The starting design was a nanobody set against a face, made largely of strands, of the transcription elongation factor GreA from a Spirochaetota bacterium. Every structure and outcome here reflects a prediction model's reading of the interface rather than an experiment.

Target: MSGVMILADGLKRLKALVNLLRANRKTDKAAALASRVSFLEAQERSGSKLPRVWPNSYVTVKNLDSGETYGYKLVFPNEADGGKGNISLLTPLGMALIGRERGESFVYNSPGGLVRMVLLDLSNED

Starting nanobody, numbered sequentially like the target: EVQLVESGGGLVQPGGSLRLSCAASGSISNILFMAWYRQAPGKGRELVAGILSDGRTLYADSVKGRFTISRDNAKNTLYLQMNSLRPEDTAVYYCAFDVRRGPFRVSSAYWGQGTLVTVSS

Structure prediction before any mutation:
Amino acid sequence: MSGVMILADGLKRLKALVNLLRANRKTDKAAALASRVSFLEAQERSGSKLPRVWPNSYVTVKNLDSGETYGYKLVFPNEADGGKGNISLLTPLGMALIGRERGESFVYNSPGGLVRMVLLDLSNED
Amino acid sequence: EVQLVESGGGLVQPGGSLRLSCAASGSISNILFMAWYRQAPGKGRELVAGILSDGRTLYADSVKGRFTISRDNAKNTLYLQMNSLRPEDTAVYYCAFDVRRGPFRVSSAYWGQGTLVTVSS
């Protein structure tokens, strides 16, 4: 099924990105991404069918302090376009989103400090 | 068109209690998040409490232990029990429901008109 093929392809592409980051001596980002990839692999091995954030996911997130809601598409770095709402998975928010499930709250480090967010919704379909 | 209607606001003394209600005027499906916000004079709107679709609750630090959010799933009604009220809780309180809209539109929000809560001697 297309969903299963997309997930397997997504893992290969994420692992390739980890290797690229290592080759370019971006060790902190490589380690962080590898951690998210390991989490996703563990979920796949467990047989979980729970929809999770992957590359190319559309997400709706809410800042829990301000109440502001944002829509993004999570993309690989070469596809980033802030004007279209396409954020790189290597940004602090993008990295924090990988593998999250609907309804999950999380914290990430923004330039302005810690930000508390909740993932209100996600879509992995075009 | 669905409208949210708040009720239960009013004047109360410090230490008192109020219970806010928010009811939809029509049917709403695909609710992702139901929440209370407040806006004090001269300040920005802030989240007070929210309920996720799976029932998990979230509270602003300033109200934890004093306020309790709850809902009636069958009626799409949201409640806020406010205990141990303080003058700094004075604000217009708004309810909002975030809902999913179509397969390519992730959410939009319905907002109530607001209900005034005044905590004063």

The binder's F33, Y37 and D98 gathered around target K62, while its L32 and R100 met target D121. CDR2 lay against target G103, V118 and L64. Each candidate was built on the reference, the best design so far, and its substitutions were kept only if it did better.

## R56K and S107Q

In CDR2, R56 packed against target G103 and hydrogen-bonded to its backbone; in CDR3, S107 grazed target T60 and T69. With R56K and S107Q in place, predicted binding matched the reference. Lysine kept the packing without the hydrogen bond, while glutamine reached both threonines and bonded to T60, perhaps compensating.

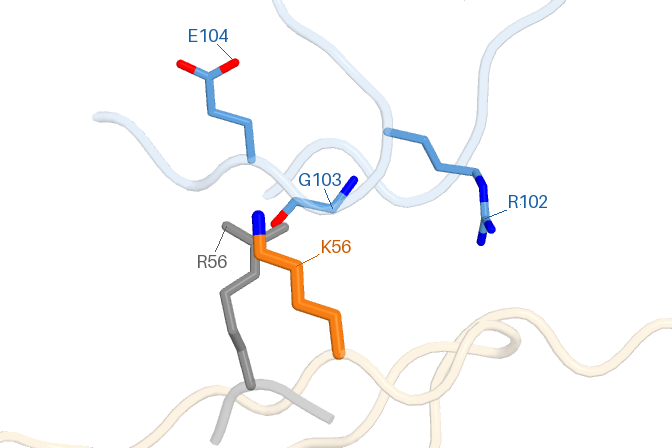
R56K beside target R102, G103 and E104, with the old side chain gray, the new one orange and the target blue. The close-ups each come from a single predicted structure, whose polar contacts are dashed; the text counts only contacts that most of the models share.

## R56H and P103T

This candidate again replaced R56, along with CDR3's P103, which had no steady contact. It probably bound more loosely. The model could not place it reliably; histidine may have lacked arginine's reach and charge, or proline may have been shaping the loop.

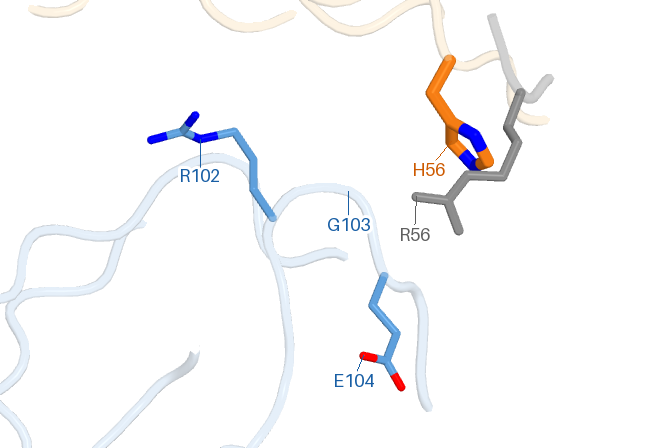
R56H beside target R102, G103 and E104.

## F33D and R56L

CDR1's F33 rested on target K62 and L120, and R56 on G103. Predicted affinity fell sharply, and no dependable pose emerged. Aspartate would cover those hydrocarbon surfaces poorly, and leucine's side chain cannot hydrogen-bond.

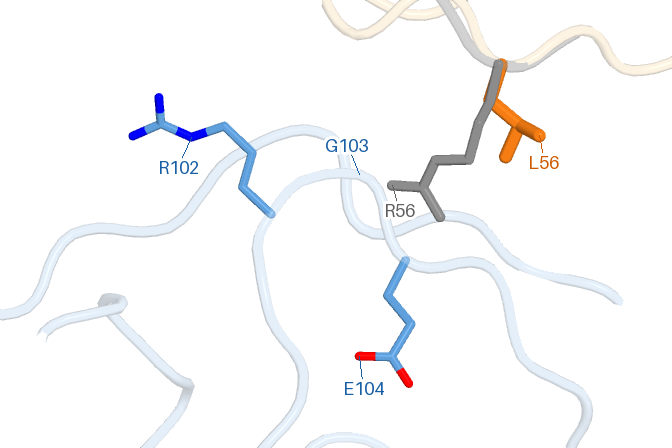
R56L, laid onto the earlier pose, with target R102, G103 and E104.

## R100D and F104N

In CDR3, R100 formed a salt bridge with target D121, close to the positive target R102; F104 held no lasting contact. Binding was predicted to be strongly disfavored. The pose was uncertain, but aspartate facing D121 would plausibly turn attraction into repulsion.

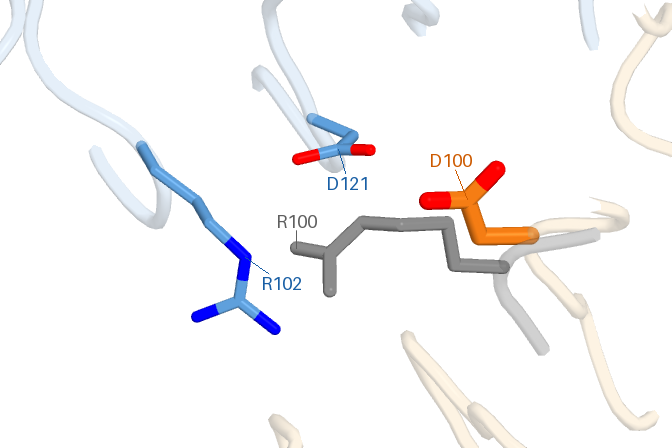
R100D with target R102 and D121.

## F33E and F104R

Both phenylalanines became charged: F33, on target K62 and L120, and the unengaged F104. Binding probably deteriorated greatly, with no settled pose. Glutamate might pair with lysine, but would presumably be a poor neighbor for L120.

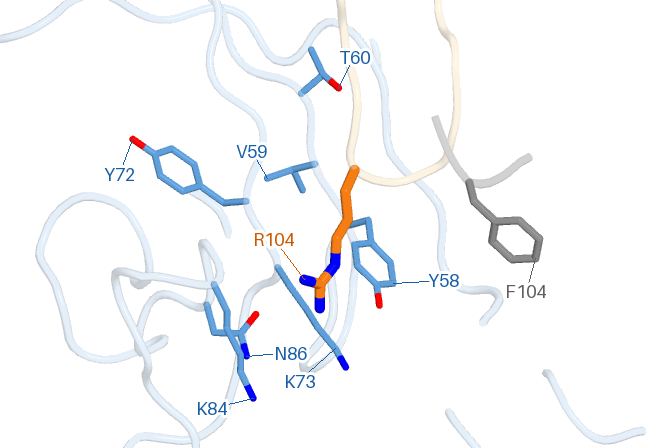
F104R, laid onto the earlier pose, near target Y58, T60, K73 and K84.

## F33I and D98W

Both residues had met target K62, F33 by packing and CDR3's D98 through a salt bridge. These substitutions produced much looser predicted binding. No reliable placement emerged; tryptophan removed the charge pair, and isoleucine may not have replaced a flat ring.

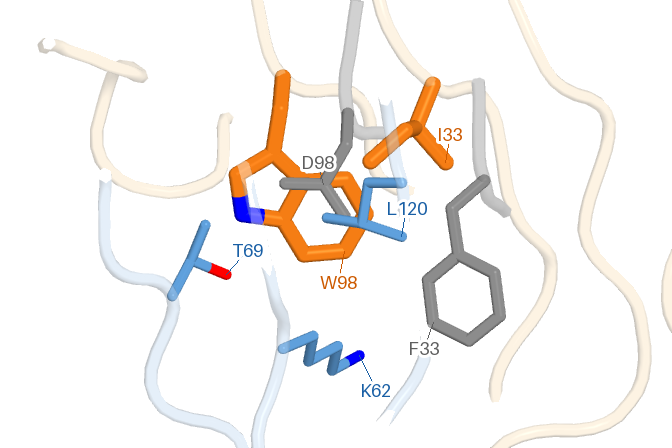
D98W and F33I with target K62, T69 and L120.

## D98N and V106I

D98, the partner of target K62, became an amide, and CDR3's V106, without steady contacts, grew slightly. The binder appeared to fall far short of the reference and lacked a trustworthy pose. Such modest changes in shape suggested that D98's charge mattered, though V106I could have contributed.

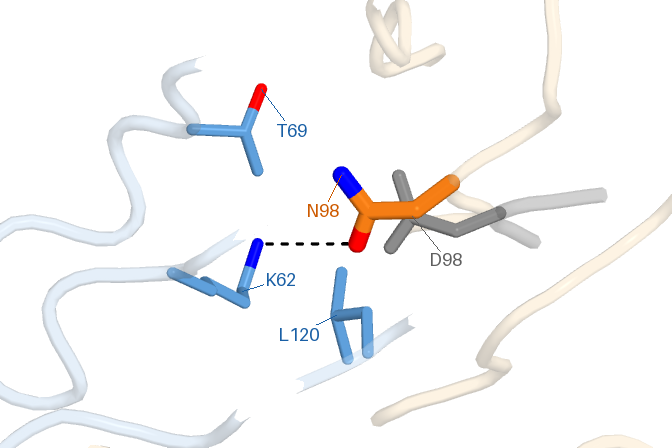
D98N with target K62, T69 and L120.

## L52Y and F104M

CDR2's L52 lay against target G103 and V118, while F104 had no regular partner. This pair was flagged as probably much looser. The model found no convincing pose; tyrosine may have been too bulky so near the target's backbone.

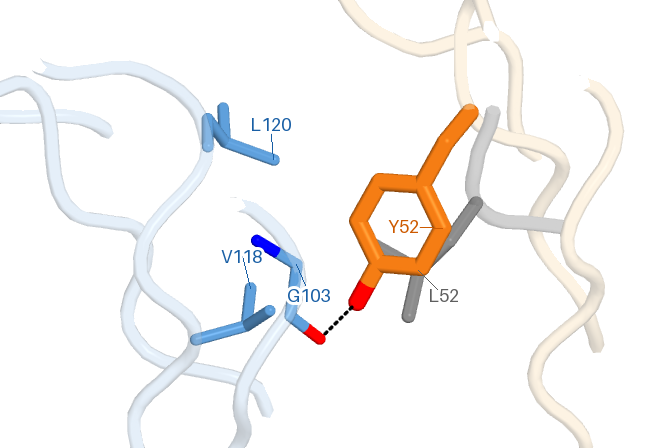
L52Y with target G103, V118 and L120.

## R100V and S107I

Branched hydrophobic residues replaced R100, paired with target D121, and S107, brushing T60 and T69. Predicted affinity decreased, and the placement was unclear. Losing the salt bridge was a likely cause.

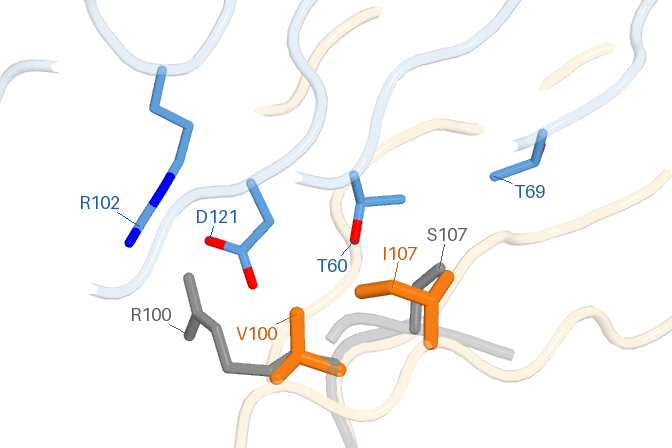
S107I and R100V, laid onto the earlier pose, with target T60, T69, R102 and D121.

## L32P and F33V

These CDR1 neighbors had packed on the target, L32 on D121 and F33 on K62 and L120. The interaction was expected to be heavily disfavored, with no pose to rely on. Proline could have distorted the loop, and valine would cover less than the ring.

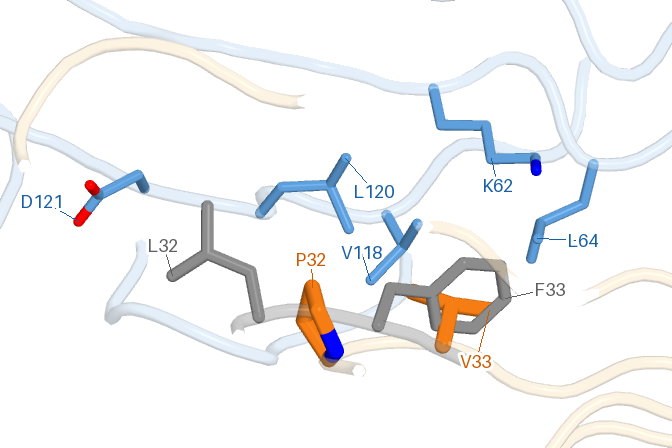
F33V and L32P with target K62, L120 and D121.

## R56K and R100K

Lysine replaced both R56, on target G103, and R100, on D121. Binding probably persisted unchanged. K56 made the backbone hydrogen bond this time, and K100 kept the salt bridge without crowding target R102. A long, positive side chain apparently sufficed at both positions.

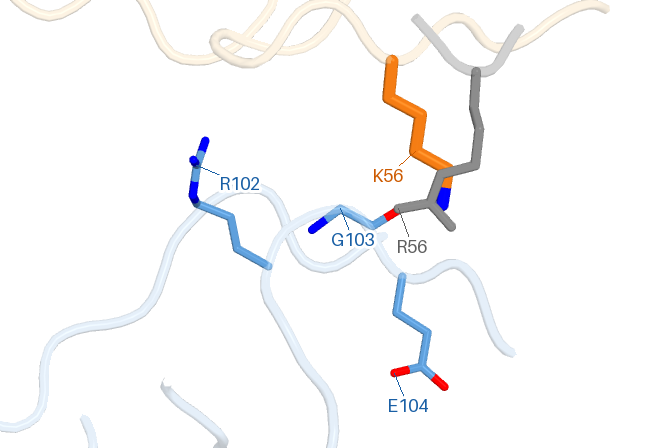
R56K beside target R102, G103 and E104.

## R100F and S107A

This candidate removed R100's charge opposite target D121 and S107's hydroxyl near T60 and T69. It gave looser predicted binding and an unresolved pose. As with valine, the missing salt bridge was the natural suspect.

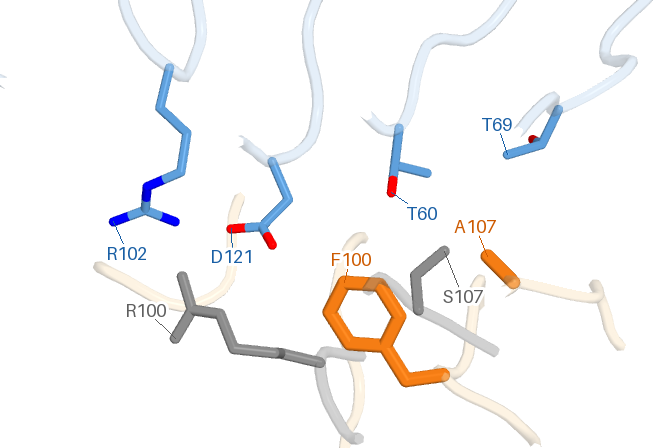
S107A and R100F with target T60, T69, R102 and D121.

## R56Y and S107K

R56, bonded to target G103, became aromatic, and S107, at the fringe of T60 and T69, became positive. The binder appeared to underperform the reference badly. Without a firm pose the cause stayed open, though a rigid ring might not reproduce arginine's backbone contact.

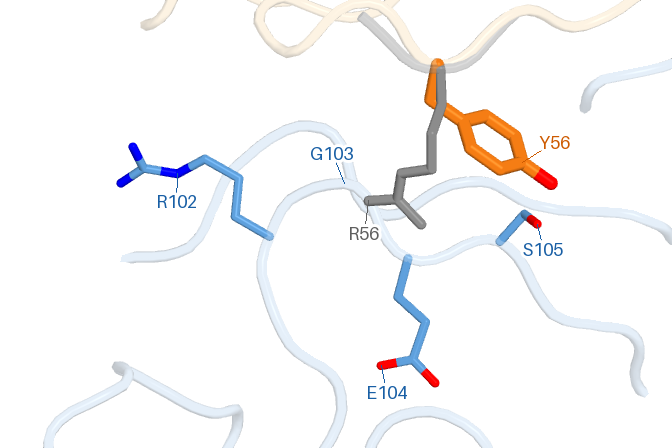
R56Y, laid onto the earlier pose, with target R102 through S105.

## L32E and R56F

L32 had rested on target D121, and R56 on G103. The pair was probably far looser, and could not be placed with confidence. Glutamate may have repelled D121, while phenylalanine offered neither charge nor a hydrogen bond.

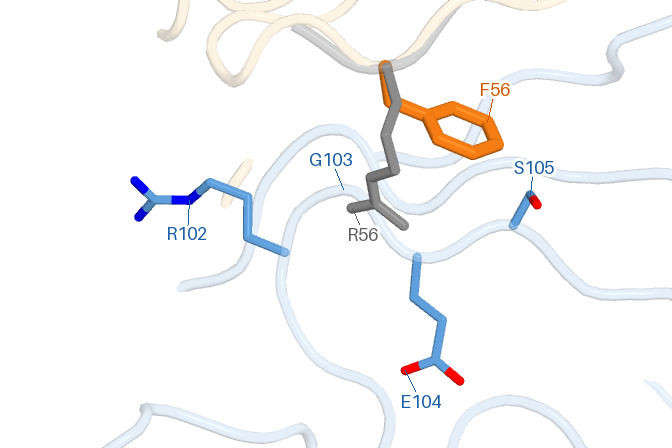
R56F, laid onto the earlier pose, with target R102 through S105.

## F104Y and S107T

The unengaged F104 gained a hydroxyl, and S107, skimming target T60 and T69, gained a methyl. Predicted affinity increased, and this became the reference. Y104 packed on target S123 and E125 and hydrogen-bonded to E125, while T107 settled against T60. Either may have helped anchor CDR3.

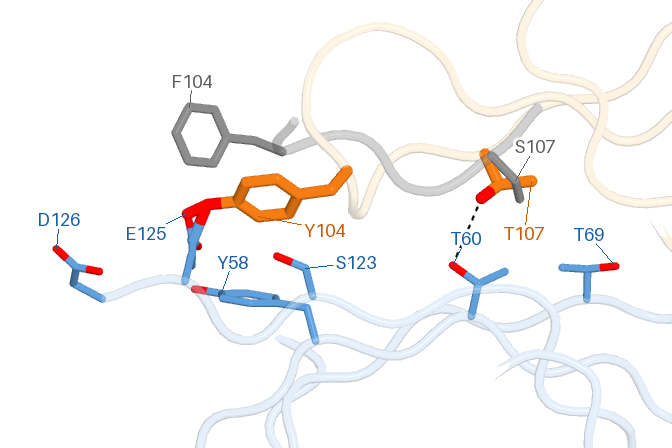
F104Y and S107T with target Y58, T60, T69, S123 and E125.

## L52V and D54N

In CDR2, L52 now packed on target G103, and D54 had no steady partner. Binding was predicted to be favored, so both substitutions were carried forward. V52 touched G103 and L120, while N54 packed on target R102 and bonded to its backbone. R56 traded a bond to that backbone for a salt bridge with target E101, though Y104 lost its bond to E125. The smaller valine may have let CDR2 seat more closely.

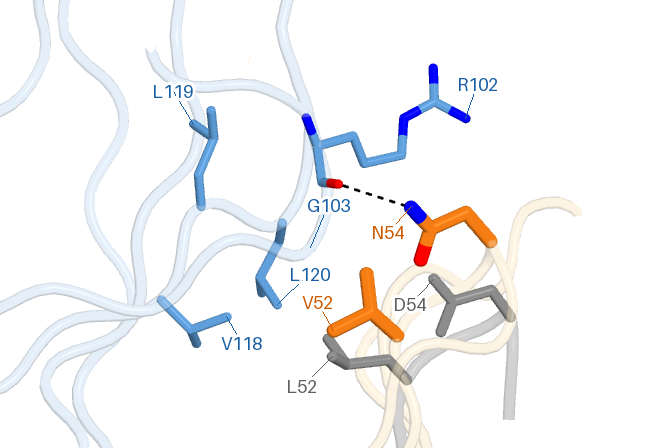
L52V and D54N with target R102, G103, V118 and L120.

## R105E and V106G

In CDR3, R105 lay across target Y58, V59, T60 and G71, while V106 had no consistent contact. Binding probably improved, making this the new reference. E105 formed a backbone-to-backbone hydrogen bond with G71, G106 brushed target T69 through G71, and L32 gained packing on T60 and L120. Since the new bond used no side chain, glycine's flexibility may have let the loop align with the target strand.

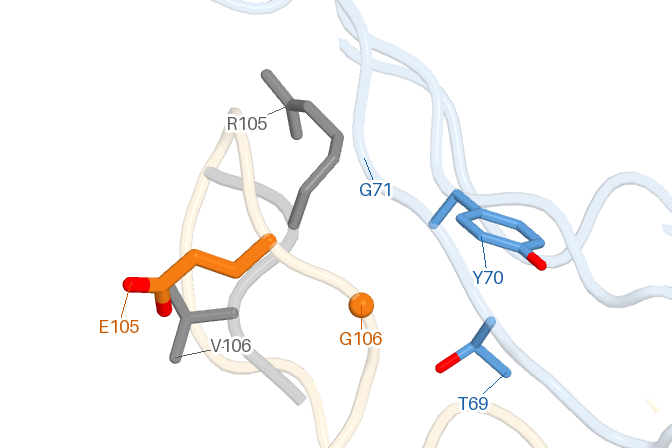
R105E and V106G with target T69, Y70 and G71, the old binder laid onto the new pose.

## L32I and G106D

L32 packed on target T60, L120 and D121, and G106 lightly met T69 through G71. These substitutions produced much looser predicted binding and were dropped. I32 kept leucine's partners, but D106 grazed only G71, E105 lost its backbone bond, and Y104 left target G85. That pointed toward G106D disturbing the loop, though it was never tried alone.

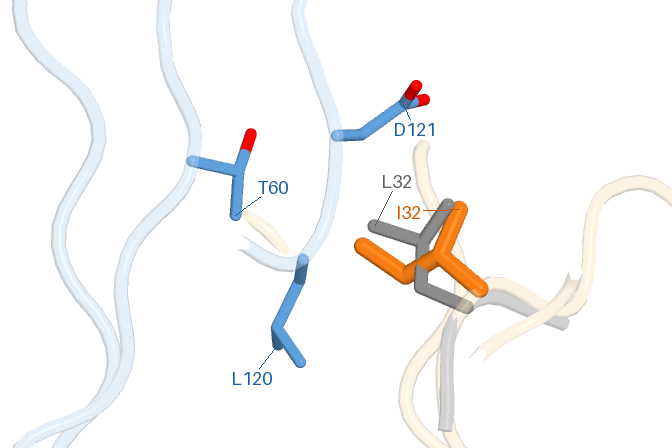
L32I with target T60, L120 and D121.

## What the predictions favored

The best design carried L52V, D54N, F104Y, R105E, V106G and S107T. It was predicted to bind far better than the start, with a confidently modelled interface.

Final design: EVQLVESGGGLVQPGGSLRLSCAASGSISNILFMAWYRQAPGKGRELVAGIVSNGRTLYADSVKGRFTISRDNAKNTLYLQMNSLRPEDTAVYYCAFDVRRGPYEGTSAYWGQGTLVTVSS

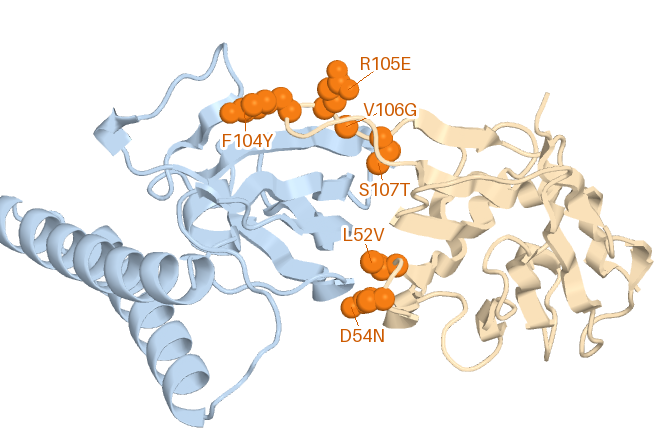
The final complex, with the target pale blue, the binder pale orange and side chains that differ from the start as orange spheres.

Substitutions always came in pairs, so preferences at single positions remained inferences. At the core, the predictions favored aromatic F33 over target K62 and L120, with negative D98 and hydrogen-bonding Y37 meeting K62. They favored arginine or lysine at binder 100 for target D121, and at binder 56 beside target G103 and E101. Nearby, compact V52 and polar N54 suited the target's R102 and G103.

In CDR3, they favored Y104, which ended up against target Y58, K73, K84 and G85 and bonded to N86. They also favored flexible G106, with E105's backbone bonding to target G71 and T107 to T69.

The changes to avoid were those seen in candidates predicted to bind worse: losing the ring at binder 33, the negative charge at 98, or the long positive side chain at 56 or 100. Bulk at 52, proline or glutamate at 32, and aspartate at 106 were also suspect.